Target, an iron-sulfur cluster biosynthesis family protein from Chengkuizengella: MQITITESAKNELMNKVNTDQYYIKLAHDAEGCGCIMSGVAQLWIVDEKDEFDLESNSEPFSILYDSRHEVFFEQEMKLDYIPNKKSFSLSSKQQIYNASMNLYKK

Starting antibody Fv (heavy chain HC, light chain LC, each numbered sequentially): VH: QVQLQQSDAELVKPGASVKISCKASGYPFAYYIMHWAKQKPEQGLEWIGYILAKYDSTKYNEKFKGKATLTADKSSSTAYMQLNSLTSEDSAVYFCKREGWIHWGQGTTLTVSS VL: DIQMTQSPASLSVSVGETVTITCRASENIGDKLAWYQQKQGKSPQLLVYAADLLLDGVPSRFSGSGSGTQYSLKINSLQSEDFGSYYCQHEYSYPLTFGGGTRLEIK

All structures and binding changes here come from computer predictions, not from experiments.

## Mutant 1: HC Y32N/I33Q, LC E91D

HC Y32N/I33Q with LC E91D is predicted to stabilize the complex greatly. In CDR-L3, LC Asp91 rests against target Ile36 and Met37, where the longer glutamate had no lasting contact. In CDR-H1, HC Asn32 gives up a hydrogen bond to the target Phe72 backbone, and HC Gln33 only grazes target Cys35. The antibody shifts, bringing HC Tyr31 onto target Val71 and moving HC Arg98's hydrogen bond from target Gln95 to Gln94. No single mutation can be credited, and all three are carried forward.

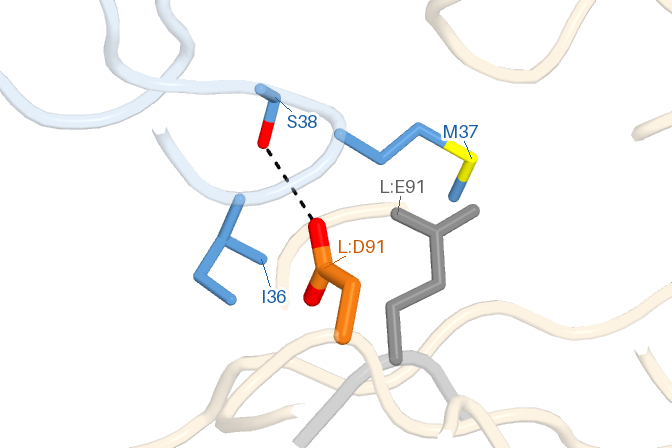
LC E91D, with the old side chain in gray, the new one in orange, and target Ile36, Met37 and Ser38 in blue. Throughout, dashed lines are the polar contacts of just the one model drawn; the text goes by what most predictions agree on, which may be fewer bonds.

## Mutant 2: LC Y94N/L96A

LC Y94N/L96A leaves computed binding about level with the best design so far. Shortening these CDR-L3 residues removes contacts with target Cys35 and Met37. However, LC Ala96, HC His35 and HC Trp47 gather around target Ile36, which may compensate. Neither mutation is kept.

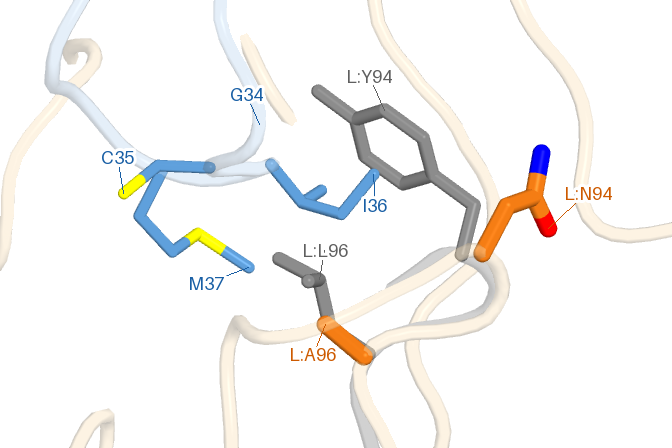
LC Y94N/L96A beside target Cys35, Ile36 and Met37.

## Mutant 3: HC G100P

With HC G100P, computed binding goes down sharply. This CDR-H3 glycine lightly touches target Met37 and Gln95, but the mutant cannot be placed reliably on the target. Proline restricts the backbone and may forbid a loop shape that glycine allows.

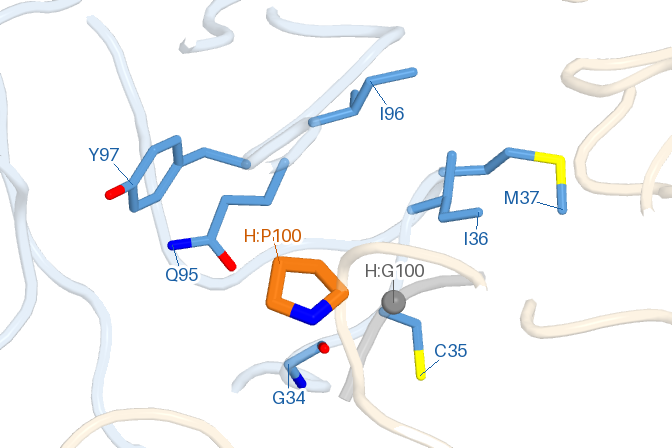
HC G100P with target Gly34 to Met37 and Gln95 to Tyr97.

## Mutant 4: HC G100Q

HC G100Q is expected to be a much weaker binder. The glutamine lies against target Ile96 and Tyr97 and forms a backbone hydrogen bond with target Gly34. Yet the antibody moves, breaking the bonds from HC Arg98 and Glu99 to target Gln94 and Gln95. Making room for a side chain seems to cost more than the new contacts return.

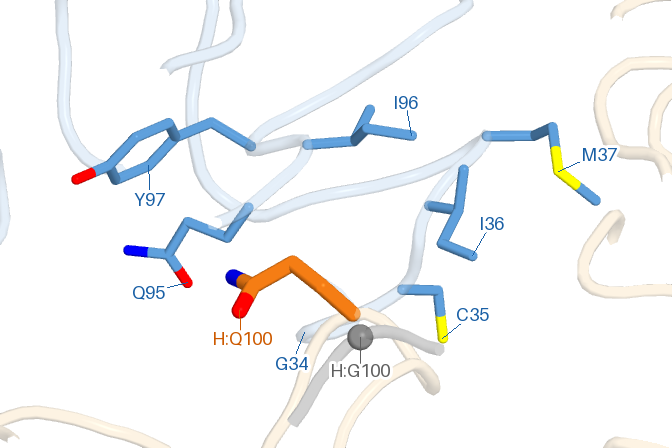
HC G100Q near target Gly34, Ile96 and Tyr97.

## Mutant 5: HC I102L, LC S93R

Combining HC I102L with LC S93R makes little difference to computed binding. HC Leu102 keeps isoleucine's contact with target Gln95 but not Ile96, and LC Arg93, like serine, only brushes target Ile36. Elsewhere, gains at target Ile36 may offset losses at Gln94. The pair is not retained.

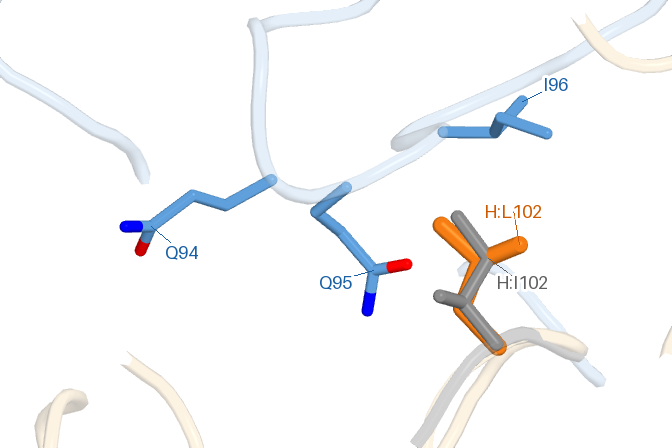
HC I102L alongside target Gln94, Gln95 and Ile96.

## Mutant 6: HC Y55F, LC A50W

HC Y55F with LC A50W is predicted to destabilize the complex. LC Trp50 preserves the backbone hydrogen bond to target Lys85 and adds packing against Lys85, Ala99 and Ser100. Meanwhile, HC Phe55 loses a faint contact with target Phe72, and HC Arg98 its bond to target Gln94. Either mutation could be responsible.

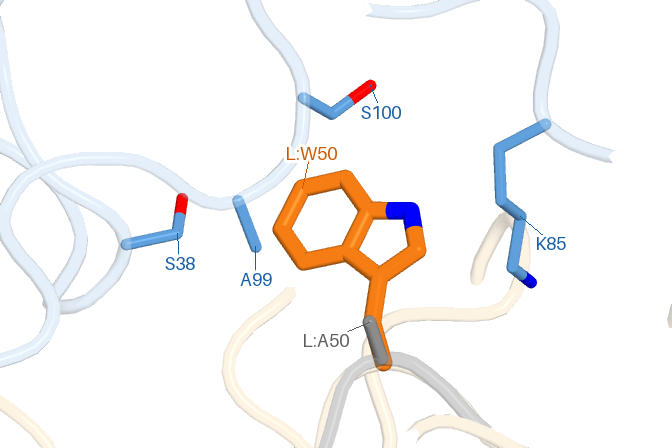
LC A50W with target Lys85, Ala99 and Ser100.

## Mutant 7: HC E99S/G100I, LC D31P

HC E99S/G100I plus LC D31P sends computed binding far down, leaving no dependable structure. Previously, the HC Glu99 backbone bonded to target Gln95, and LC Asp31 formed a salt bridge with target Lys85. Proline cannot supply that charge, and isoleucine may crowd the glycine site, but the effects cannot be separated.

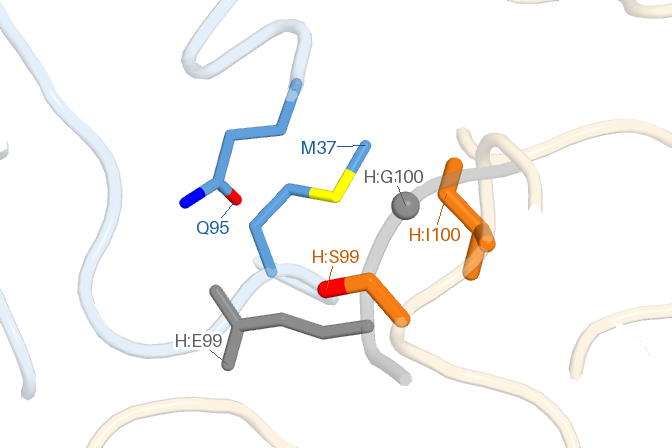
HC E99S/G100I near target Met37 and Gln95.

## Mutant 8: HC I102W

HC I102W is predicted to destabilize the complex severely. Isoleucine fits against target Gln95 and Ile96, whereas tryptophan keeps only Ile96. The large ring probably forces the accompanying shift, in which HC Glu99 loses its bond to target Gln95 and HC Trp101 leaves target Met37.

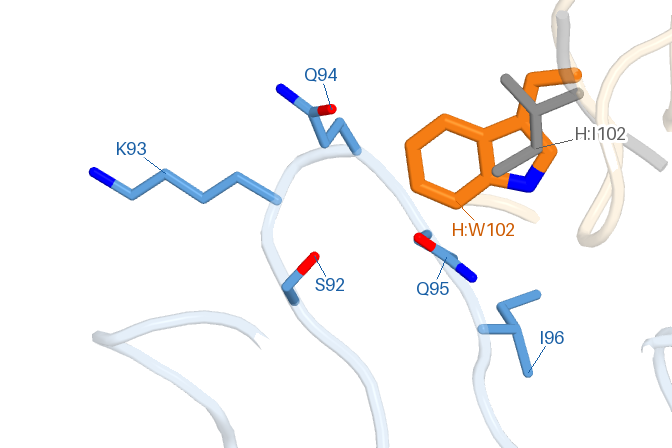
HC I102W beside target Ser92 to Ile96.

## Mutant 9: HC R98V, LC Y94T

Together, HC R98V and LC Y94T are expected to give a much weaker binder, with no trustworthy placement. HC Arg98 had engaged target Gln94 and Gln95, and LC Tyr94 target Cys35 and Ile36. Mutant 2 tolerates losing the tyrosine, so the arginine is the likelier cause, though it is not tested alone.

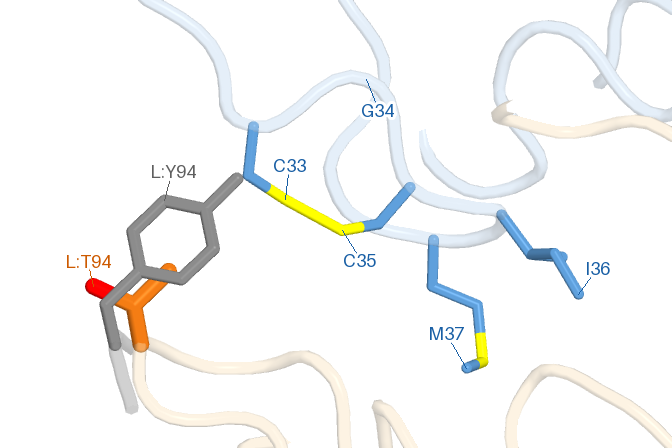
LC Y94T with target Cys33 to Met37.

## Mutant 10: HC G100S

After HC G100S, computed binding goes down. Serine makes only glancing contacts, yet the antibody shifts and HC Glu99 again loses its bond to target Gln95. The penalty is milder than with glutamine or proline, consistent with a site that needs glycine's small size or flexibility.

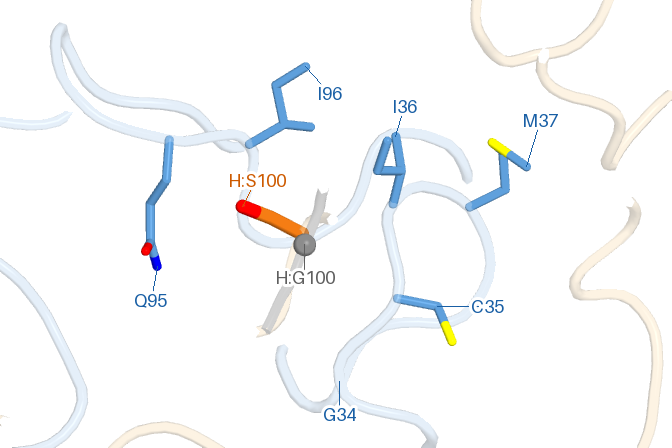
HC G100S among target Gly34, Ile36, Gln95 and Ile96.

## Mutant 11: LC D91L

LC D91L is expected to be a far weaker binder. Leucine retains aspartate's contact with target Ile36 but loses Met37, and HC Arg98's bond to target Gln94 also disappears. Despite its hydrophobic neighbours, this position appears to prefer a short polar side chain.

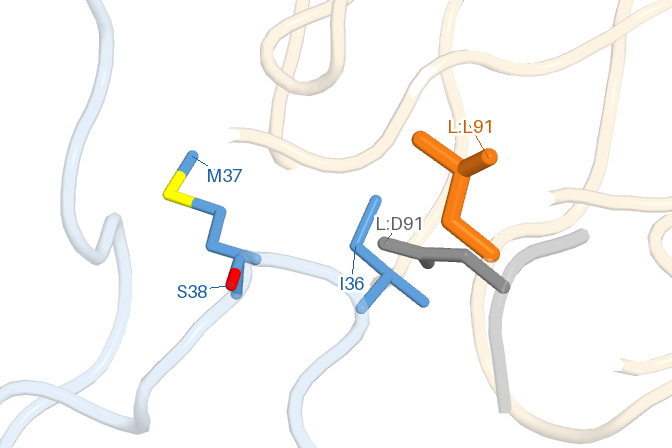
LC D91L next to target Ile36, Met37 and Ser38.

## Mutant 12: HC Q33L

HC Q33L is predicted to destabilize the complex. Glutamine only skims target Cys35, and leucine has no persistent target contact. So small a change in contacts does not explain the result.

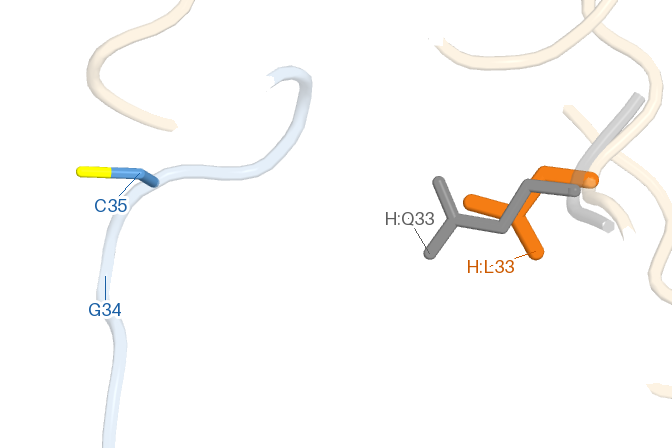
HC Q33L with target Gly34 and Cys35.

## Mutant 13: LC Y94W

With LC Y94W, computed binding goes up. Tryptophan stays against target Cys35 but gives up tyrosine's hydrogen bond there and its packing with target Ile36. The benefit may be indirect: HC Pro28, Gln33 and Glu99 now meet target Val71, Ser38 and Met37 respectively, although HC Arg98 and Trp101 lose some packing. This becomes the best design so far.

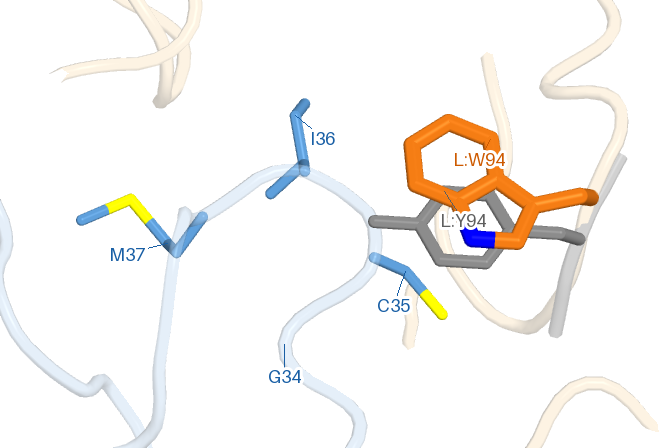
LC Y94W beside target Gly34 to Met37.

## Mutant 14: HC W101Y

HC W101Y is predicted to leave the complex about as stable as before. Tyrosine covers target Ile36 and Ile96 as tryptophan does, suggesting that either aromatic ring serves, even though HC His103 loses a hydrogen bond to target Gln94. Tryptophan stays.

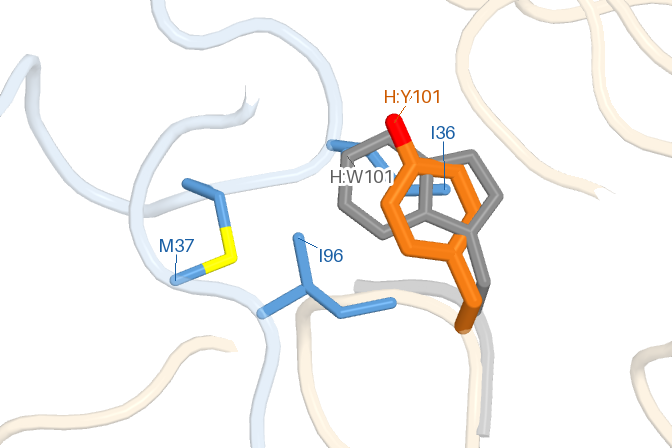
HC W101Y with target Ile36, Met37 and Ile96.

## Mutant 15: LC Y49D

LC Y49D makes computed binding go down steeply, and the bound arrangement becomes uncertain. This framework tyrosine lies against target Ile96 and Ala99, a nonpolar patch that a short, charged aspartate probably suits poorly.

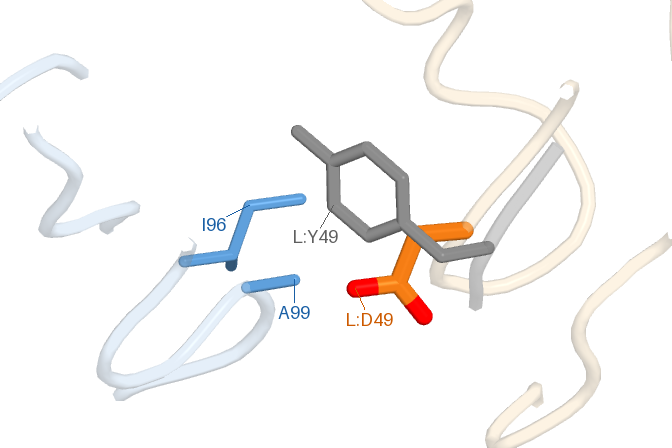
LC Y49D near target Ile96 and Ala99.

## Mutant 16: HC L52Y/H103N

HC L52Y/H103N is expected to be a stronger binder. In CDR-H2, the larger HC Tyr52 settles against target Ser38, which leucine hardly reached. HC Asn103 surrenders histidine's hydrogen bond and packing with target Gln94, but HC Val2 now makes both kinds of contact there, and HC Arg98 again lies against target Gln95. The two contributions are not separated, and both mutations are carried forward.

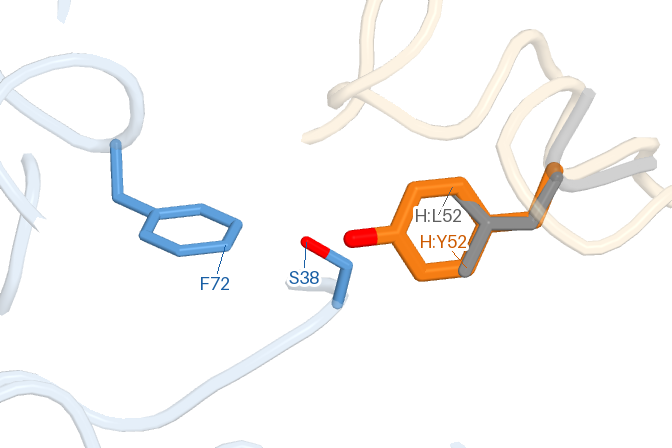
HC L52Y with target Ser38 and Phe72.

## Mutant 17: HC Y31S/E99F, LC Y92F

HC Y31S/E99F with LC Y92F is predicted to destabilize the complex greatly. HC Ser31 still touches target Val71 and Phe72, and LC position 92 remains peripheral. HC Phe99, however, cannot make the hydrogen bonds that glutamate now forms with target Ser38. HC Gln33 and Tyr52 also leave that serine, and HC Gly100 loses its backbone bond to target Ile36. Disruption of this network is a plausible cause, though no mutation is isolated.

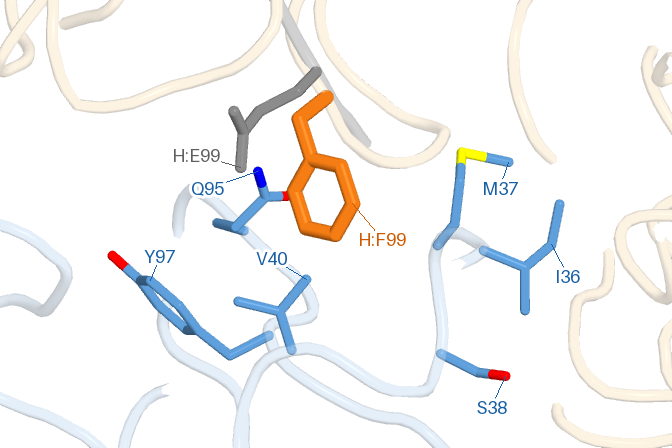
HC E99F among target Ile36, Met37, Ser38 and Gln95.

## Mutant 18: HC E99D, LC A50P

With HC E99D and LC A50P, computed binding goes down heavily, and no reliable structure emerges. Aspartate keeps glutamate's charge but may fall short of target Ser38. Proline may distort the LC backbone where it bonds to target Lys85. Either could account for the loss.

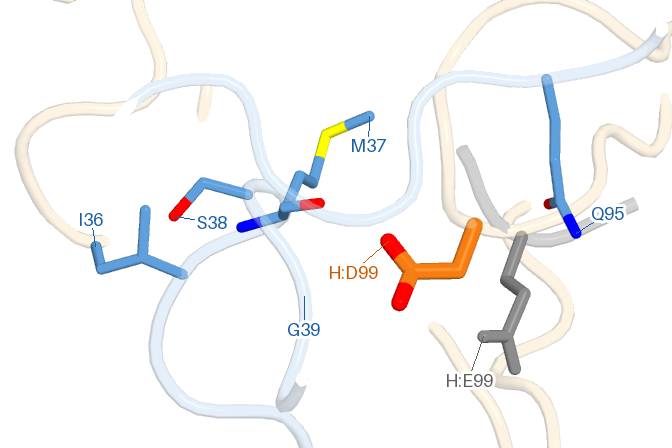
HC E99D with target Met37, Ser38 and Gln95.

## Final design and target preferences

The best design overall is mutant 16, carrying HC Y32N/I33Q/L52Y/H103N and LC E91D/Y94W. It is expected to be a much stronger binder than the starting antibody, and its interface is predicted with confidence.

Final sequence: VH: QVQLQQSDAELVKPGASVKISCKASGYPFAYNQMHWAKQKPEQGLEWIGYIYAKYDSTKYNEKFKGKATLTADKSSSTAYMQLNSLTSEDSAVYFCKREGWINWGQGTTLTVSS VL: DIQMTQSPASLSVSVGETVTITCRASENIGDKLAWYQQKQGKSPQLLVYAADLLLDGVPSRFSGSGSGTQYSLKINSLQSEDFGSYYCQHDYSWPLTFGGGTRLEIK

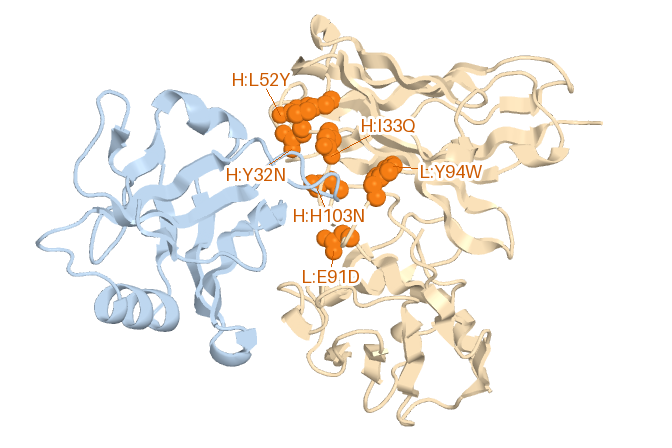
The final complex, with the target pale blue, the antibody pale orange and side chains that differ from the start as orange spheres.

The predictions favor a CDR-H3 that bridges two target segments, Ile36 to Ser38 and Gln94 to Ile96. This means long polar side chains at HC Arg98 and Glu99, glycine at HC 100, an aromatic ring at HC 101 and a medium aliphatic residue at HC 102. Around the first segment they favor HC Gln33 and Tyr52, a short LC Asp91 and a broad LC Trp94.

Further out, HC Pro28 and Tyr31 cover the target's Val71 and Phe72 patch, and the LC Tyr49 ring covers target Ile96 and Ala99. Acidic LC Asp31 and Asp52 pair with target Lys85, and LC Asp56 with target Lys78.

The predictions argue against replacing HC Gly100, or placing a bulky ring at HC 102, leucine at HC 33 or LC 91, or aspartate at LC 49. Changing HC Arg98 or Glu99 also looks costly, though that evidence comes only from combined mutations.